A tryptophan in a loop, beside a patch of aromatic side chains, marks the binding site on this target, a MarR family transcriptional regulator from Paenibacillaceae. Nothing here is measured in a lab: the structures are predicted, and each effect is judged by a computed interface score.

Target sequence: MEVGGNPTARKLIEAFDRFRKSDWRKPSIDGHRPSELRVLFHIQRGTEKNGKGMTVSEISSKLEVTSPTVTQLIKSLEAEGLVERRNDLEDRRVVRVRLTEEGNRLSKRATEAFYSNFTGLYAHLGEEQSAQLADLLGKVYEYLEEKHRQDKLQR

Starting binder: SEKEEAKEIIEFGRYILKMARILTFLIGAVTTAAIIASAGDDGSEEAKEELKDLIDKMLETDDELYEIEEELDELEEALQ

The two are predicted to dock like this:
Amino acid sequence: MEVGGNPTARKLIEAFDRFRKSDWRKPSIDGHRPSELRVLFHIQRGTEKNGKGMTVSEISSKLEVTSPTVTQLIKSLEAEGLVERRNDLEDRRVVRVRLTEEGNRLSKRATEAFYSNFTGLYAHLGEEQSAQLADLLGKVYEYLEEKHRQDKLQR
Amino acid sequence: SEKEEAKEIIEFGRYILKMARILTFLIGAVTTAAIIASAGDDGSEEAKEELKDLIDKMLETDDELYEIEEELDELEEALQ
Repeated sequence: MEVGGNPTARKLIEAFDRFRKSDWRKPSIDGHRPSELRVLFHIQRGTEKNGKGMTVSEISSKLEVTSPTVTQLIKSLEAEGLVERRNDLEDRRVVRVRLTEEGNRLSKRATEAFYSNFTGLYAHLGEEQSAQLADLLGKVYEYLEEKHRQDKLQR
Repeated sequence: SEKEEAKEIIEFGRYILKMARILTFLIGAVTTAAIIASAGDDGSEEAKEELKDLIDKMLETDDELYEIEEELDELEEALQ
């Protein structure tokens, strides 16, 4: 059954249907979960800032994930050769986690994939249409936020 | 049947998950465009930090969506 004669409604429904039938996006790179990629990304970023690598406590704080969960992720990544543990040079009781060369390559590939996909879309739409999309998404968000607030008050 | 209704709920959940991933991608792309546009020729270091913050938010969102997909996979296996 077709949606009435409204051409805008028809266009939107057809666009959503094309997205629904597509499998173009999957949240993994080289078989790694987003949580694993996030850990690698934060270790890389933290090491760039401090030159030393990151402790489990620092990673846990940045990711807002429990230390046992971070420890399990680090153990898995270490077994895969993506991270390594080293004692801190100034306090040998402190253990810091750094990316291996392979871990750095994976983190860089993930970062470049995000950047490439996003800048590719920007180049395709151009600045004007990208700005229009941002404005429209903002308006949709404002409507949904206001509706959510009103629904809570009417309870 | 309860099994058929459960399968329909799982399929609807997968549809919602796919829409959430598409929306996440669109937000990431538009935000990247805004960061690049605001950087101009001389703001690249601040823009790089903003892009890194965006990537972190996108990875966090992708992880949440991945967890939801795992829950749907587990529910679907339980129906077998």

The 80-residue minibinder meets the target with two helices. Helix 1 lies against Phe19, Trp24, Phe118 and Leu121, while helix 2 runs past Arg33, Pro34, Arg38, Phe41 and Arg45. Three-letter names refer to the target unless marked as the binder's, and numbered residues spelled out in full always belong to the binder. Each mutant is made from, and compared with, the parent, meaning the best design so far.

## Mutant 1

Problem: What follows from changing leucine 23 to asparagine, phenylalanine 25 to tryptophan and aspartate 63 to tyrosine? The leucine has no steady target partner, the phenylalanine nestles among Trp24, Asn117, Phe118 and Leu121, and the aspartate touches Pro34 and hydrogen-bonds to the Ser35 backbone.

Solution: The modelled interaction gets weaker, and the parent stays. The mutant cannot be placed reliably on the target. Crowding at 25 or a lost hydrogen bond at 63 could be responsible.

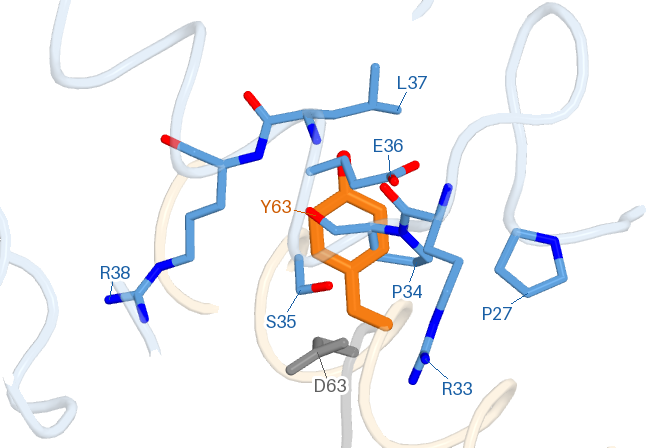
Aspartate 63 to tyrosine, laid onto the parent's pose near Arg33, Pro34 and Ser35, with the old side chain gray, the new one orange and target residues blue. The close-ups each come from a single predicted structure, whose polar contacts are dashed; the text goes by what most predictions agree on, which may be fewer bonds.

## Mutant 2

Problem: In helix 1, tyrosine 15 rests on Arg20, and arginine 21 grazes Arg25 and Pro27. What happens on changing tyrosine 15 to glutamine and arginine 21 to methionine?

Solution: The score is about level, so neither is kept. Glutamine still meets Arg20, and methionine settles against Trp24 and Lys26 without evident net benefit.

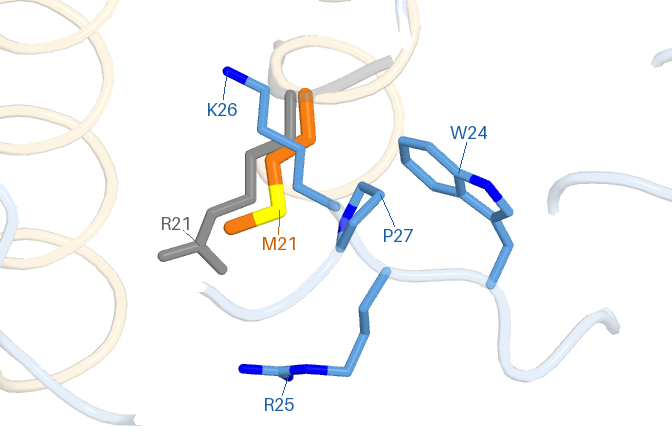
Arginine 21 to methionine, beside Trp24, Arg25, Lys26 and Pro27.

## Mutant 3

Problem: How does the binder fare with isoleucine 22 to methionine and alanine 33 to phenylalanine? Both lie in helix 1, the isoleucine against Phe19 and Trp24, the alanine against Tyr122.

Solution: The modelled interaction is essentially unchanged, and the parent stands. Methionine keeps only Phe19, while phenylalanine reaches Ser130 as well as Tyr122. Both swaps may be tolerated, or their effects may cancel.

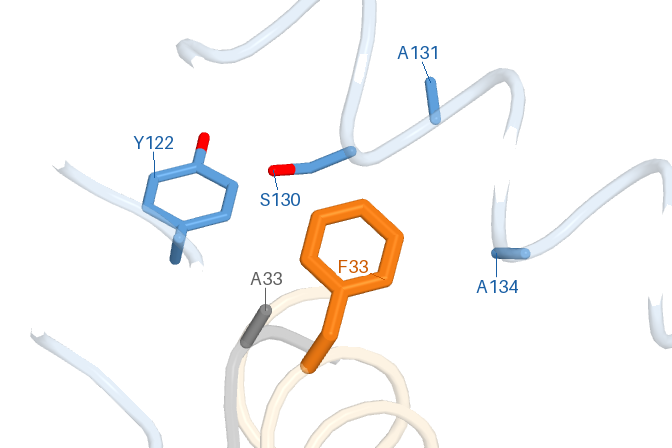
Alanine 33 to phenylalanine, near Tyr122 and Ser130.

## Mutant 4

Problem: Phenylalanine 25 sits among Trp24, Phe118 and their neighbours, alanine 33 touches Tyr122, and leucine 59 meets Leu37, Arg38 and Phe41. What comes of phenylalanine 25 to glutamate, alanine 33 to valine and leucine 59 to tyrosine?

Solution: This mutant is inferior by the score and is dropped. Its placement is uncertain, but burying a charge at 25 is probably costly, and tyrosine may be too large for position 59.

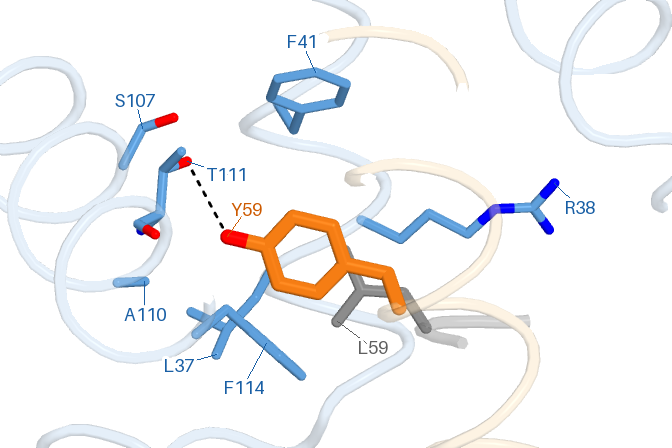
Leucine 59 to tyrosine, among Leu37, Arg38, Phe41 and Phe114.

## Mutant 5

Problem: What does aspartate 63 to proline do alone? This helix 2 aspartate lies against Pro34 and Ser35, hydrogen-bonding to the serine's backbone.

Solution: The modelled interaction weakens, so the aspartate stays. No dependable pose emerges. Proline cannot make the side-chain hydrogen bond and tends to kink helices, and either could explain the loss.

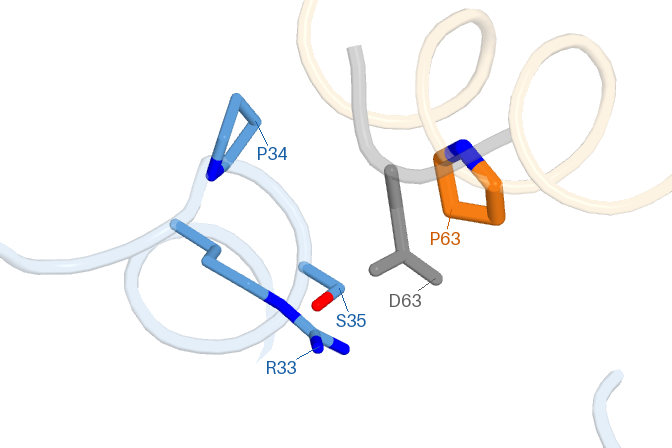
Aspartate 63 to proline, next to Arg33, Pro34 and Ser35.

## Mutant 6

Problem: Isoleucine 22 contacts Phe19 and Trp24, while glycine 28, further along helix 1, only brushes Phe118. What results from isoleucine 22 to methionine with glycine 28 to leucine?

Solution: Mutant and parent are comparable by the score, and the parent is retained. Methionine holds both aromatic partners, leucine leans on Phe118, and binder Ile36 gains Tyr115. The added contacts bring no clear advantage.

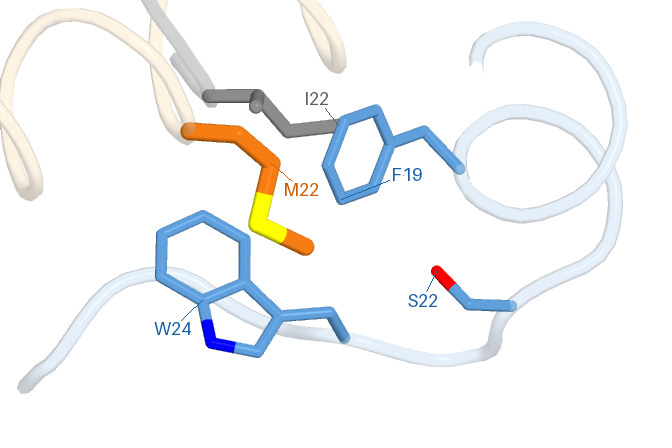
Isoleucine 22 to methionine, with Phe19, Ser22 and Trp24.

## Mutant 7

Problem: What if helix 2 takes leucine 59 to aspartate and aspartate 63 to arginine? The leucine lies against Leu37, Arg38 and Phe41, and the original aspartate bonds to Ser35.

Solution: By the score the pair is inferior, and it is discarded. With no trustworthy pose, the cause is conjecture: one mutation removes hydrophobic packing, and the other puts positive charge near Arg33.

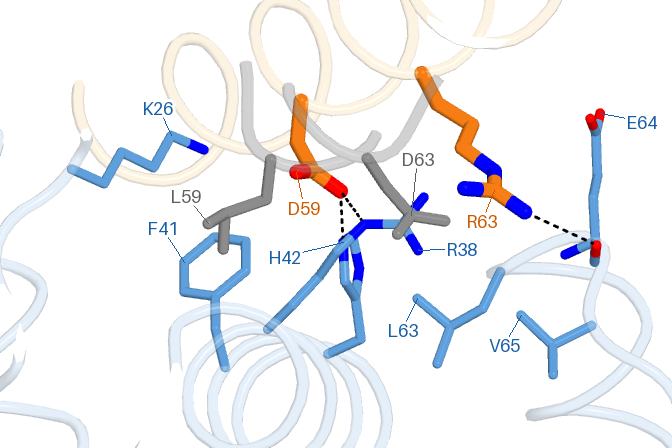
Leucine 59 to aspartate and aspartate 63 to arginine, shown with Lys26, Arg38, Phe41 and His42.

## Mutant 8

Problem: Isoleucine 22 touches Phe19 and Trp24, and aspartate 62 in helix 2 touches Pro27 and Pro34. How do isoleucine 22 to proline and aspartate 62 to arginine play out?

Solution: The modelled interaction gets weaker, leaving the parent in place. The complex is not predicted with confidence. Proline may distort helix 1, and arginine may be repelled by the basic loop carrying Arg25 and Lys26.

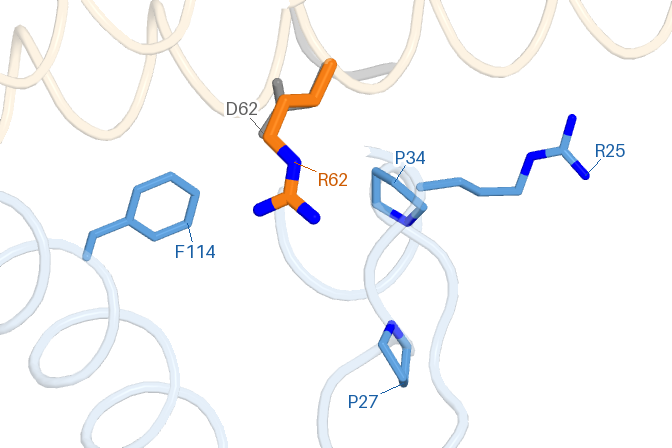
Aspartate 62 to arginine, with Arg25, Pro27, Pro34 and Phe114.

## Mutant 9

Problem: What is the effect of tyrosine 15 to aspartate and tyrosine 66 to tryptophan? The first ring rests on Arg20, and the second, in helix 2, on Arg33 and Pro34.

Solution: The modelled interaction gets stronger, and this mutant becomes the parent. Both new residues keep the same partners. Aspartate plausibly complements the charge of Arg20, while tryptophan offers Arg33 and Pro34 a broader face, but the credit cannot be divided.

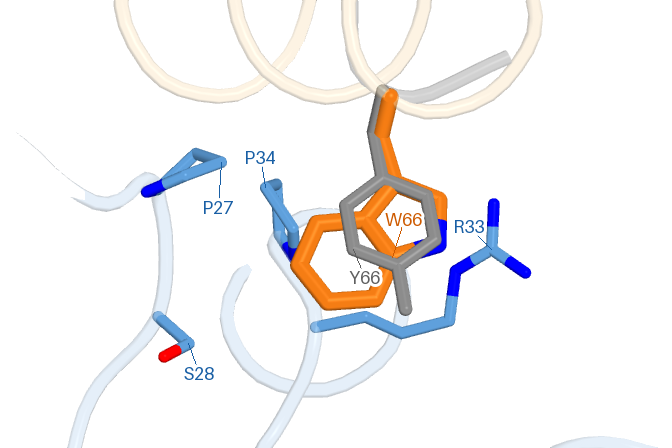
Tyrosine 66 to tryptophan, near Pro27, Ser28, Arg33 and Pro34.

## Mutant 10

Problem: Arginine 21 skims Arg25, lysine 52 lies on Phe41 and Arg45 with a salt bridge to Glu48, and aspartate 62 touches Pro34. What about arginine 21 to tyrosine, lysine 52 to leucine and aspartate 62 to tyrosine?

Solution: The result is superior by the score, and all three carry forward. Tyrosine 21 covers Trp24, Lys26 and Pro27, leucine 52 keeps only Arg45, and tyrosine 62 spans Pro27, Pro34 and Phe114. Binder Glu60 loses its salt bridge to Arg38. Added ring packing and less positive charge facing a basic surface may both help.

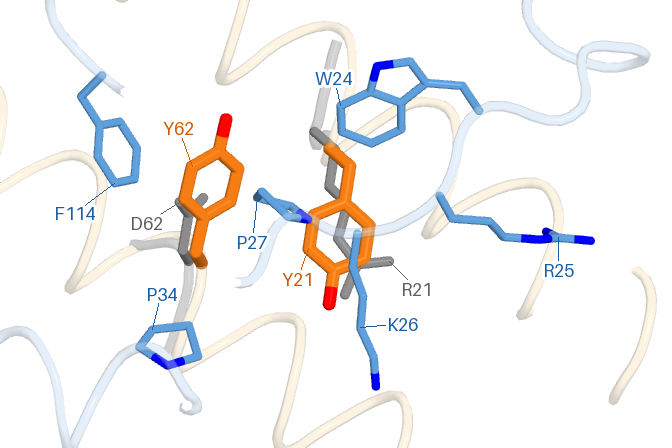
Aspartate 62 to tyrosine and arginine 21 to tyrosine, around Trp24, Lys26, Pro27, Pro34 and Phe114.

## Mutant 11

Problem: Where do aspartate 63 to tyrosine and glutamate 70 to glutamine lead? Both helix 2 acids form salt bridges with Arg33, and the aspartate also touches Pro34 and hydrogen-bonds to the backbone and side chain of Ser35.

Solution: The modelled interaction gets much weaker, and both acids stay. Tyrosine merely rests on Ser35, and glutamine finds no lasting partner. Dismantling the polar network at Arg33 and Ser35 is the likely cause, consistent with the earlier replacements at 63.

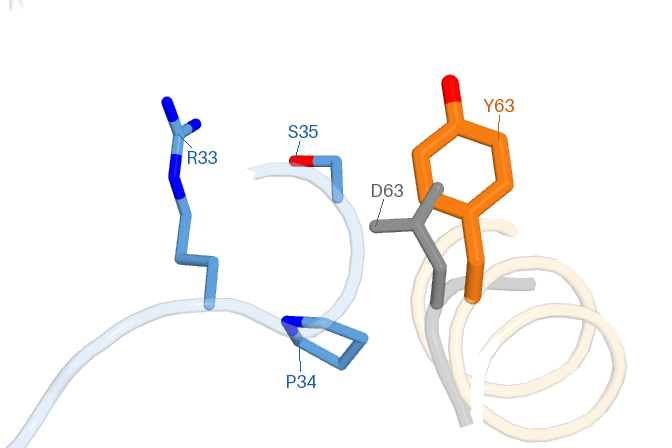
Aspartate 63 to tyrosine, beside Arg33, Pro34 and Ser35.

## Mutant 12

Problem: Glutamate 69, late in helix 2, forms a salt bridge with Lys26. What does shortening it, glutamate 69 to aspartate, do?

Solution: The score hardly moves, and glutamate is retained. Aspartate still touches Lys26 but pairs its charge with Arg25, so one salt bridge seems to substitute for another.

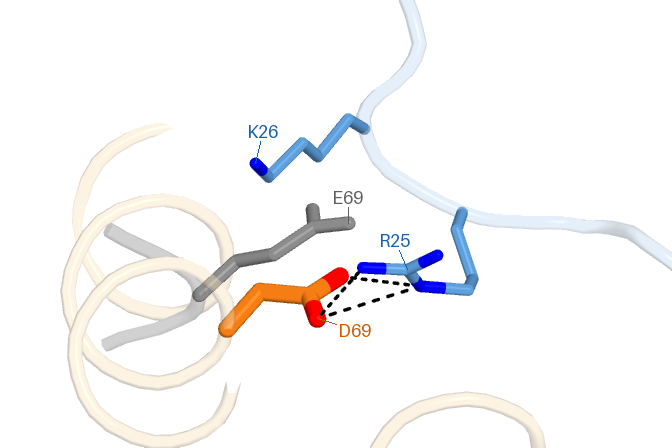
Glutamate 69 to aspartate, with Arg25 and Lys26.

## Mutant 13

Problem: Alanine 33 contacts Tyr122, and glutamate 60 lies along Arg38, close to Glu64. How does the design respond to alanine 33 to glycine and glutamate 60 to lysine?

Solution: The modelled interaction strengthens, giving a new parent. Glycine scarcely reaches Tyr122, while lysine keeps the Arg38 contact and forms a salt bridge with Glu64. Turning repulsion into attraction is an appealing explanation, although the lysine is not tested alone.

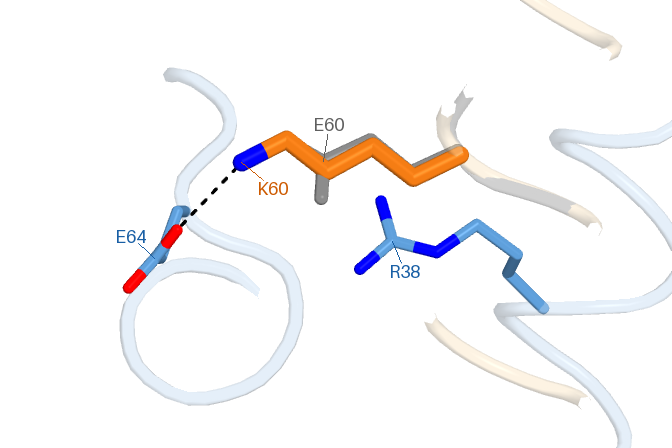
Glutamate 60 to lysine, near Arg38 and Glu64.

## Mutant 14

Problem: What happens with glycine 33 to alanine and tryptophan 66 to phenylalanine? The glycine is just within reach of Tyr122, and the tryptophan covers Lys26, Arg33 and Pro34.

Solution: This mutant is inferior by the score and is set aside. Alanine regains Tyr122, but phenylalanine misses Arg33, and binder Asp63 loses its hydrogen bond to the Ser35 side chain. The smaller ring may support this region less well, though the alanine could also contribute.

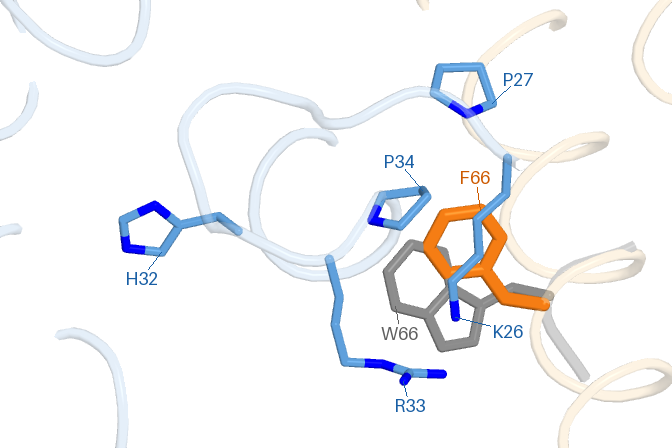
Tryptophan 66 to phenylalanine, by Lys26, Arg33 and Pro34.

## Mutant 15

Problem: Leucine 51 in helix 2 now makes only glancing contact with Tyr115. What does leucine 51 to phenylalanine bring?

Solution: The modelled interaction gets stronger, and the mutation is kept. The ring meets both Phe114 and Tyr115, while binder Ile55 gains Phe118 and binder Phe25 gains Trp24. This lone mutation earns the credit, probably because it fills space against the aromatic patch.

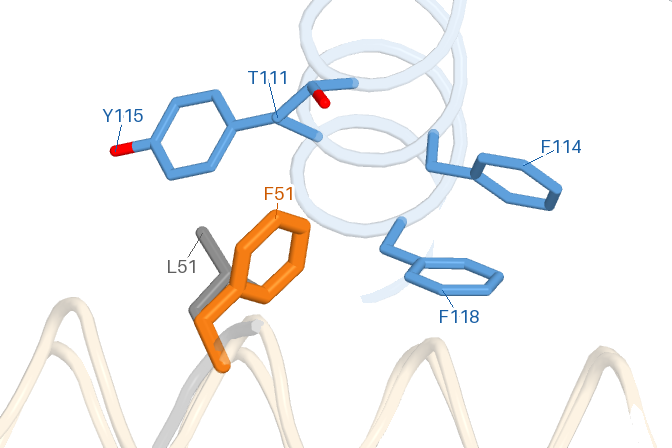
Leucine 51 to phenylalanine, among Thr111, Phe114, Tyr115 and Phe118.

## Mutant 16

Problem: Leucine 26 in helix 1 touches Leu133, and isoleucine 55 in helix 2 sits among Phe41, Phe114 and Phe118. What comes of leucine 26 to lysine and isoleucine 55 to tryptophan?

Solution: The pair is far inferior by the score, and the parent stays. Lysine shifts to Leu121. Tryptophan adds Ala110 and a hydrogen bond to Thr111 but loses Phe118, and binder Phe25 leaves Asn117 and Leu121. Charge in a hydrophobic patch, excess bulk, or both may disturb the fit.

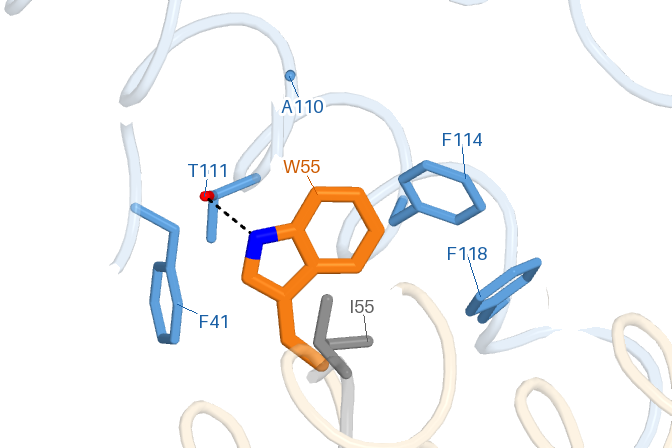
Isoleucine 55 to tryptophan, with Phe41, Ala110, Thr111, Phe114 and Phe118.

## What the target asks of a binder

The best design is mutant 15, far superior to the start by the score and with a confidently predicted interface. It combines the mutations of mutants 9, 10, 13 and 15.

Final binder: SEKEEAKEIIEFGRDILKMAYILTFLIGAVTTGAIIASAGDDGSEEAKEEFLDLIDKMLKTYDELWEIEEELDELEEALQ

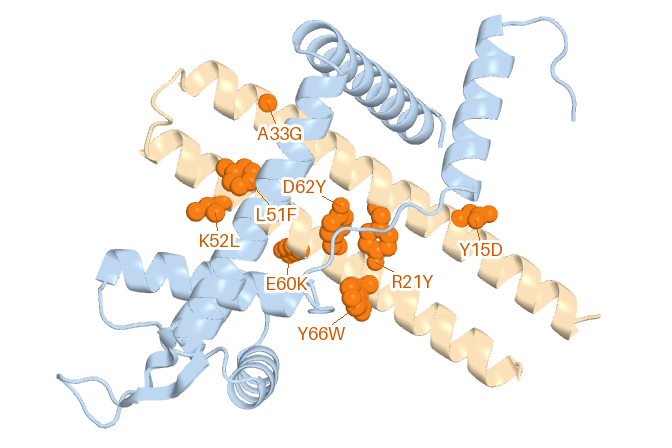
The final complex, with the target pale blue, the binder pale orange and side chains that differ from the start as orange spheres.

The predictions favor a hydrophobic centre. Phenylalanine 25 meets Trp24, Phe118 and Leu121, isoleucine 55 and leucine 59 fit against Phe41 and Phe114, and an aromatic ring at 51 reaches Phe114 and Tyr115. That ring is the only gain traced to a single mutation. Rings at 21, 62 and 66, adopted alongside other changes, line the stretch from Trp24 to Pro34, with tryptophan apparently preferred at 66.

Around this centre, the predictions favor matched charges: aspartate 63 at Arg33 and Ser35, glutamate 70 at Arg33, aspartate 15 at Arg20, lysine 60 at Glu64, and either acid at 69. The binder's acids at 49, 53 and 56 pair with Arg45 or Arg38 but remain untested.

The modelled losses, mostly from combined mutations, argue against replacing aspartate 63, putting proline in either helix, placing charge at 25, 26 or 59, or enlarging the side chains at 25, 55 and 59.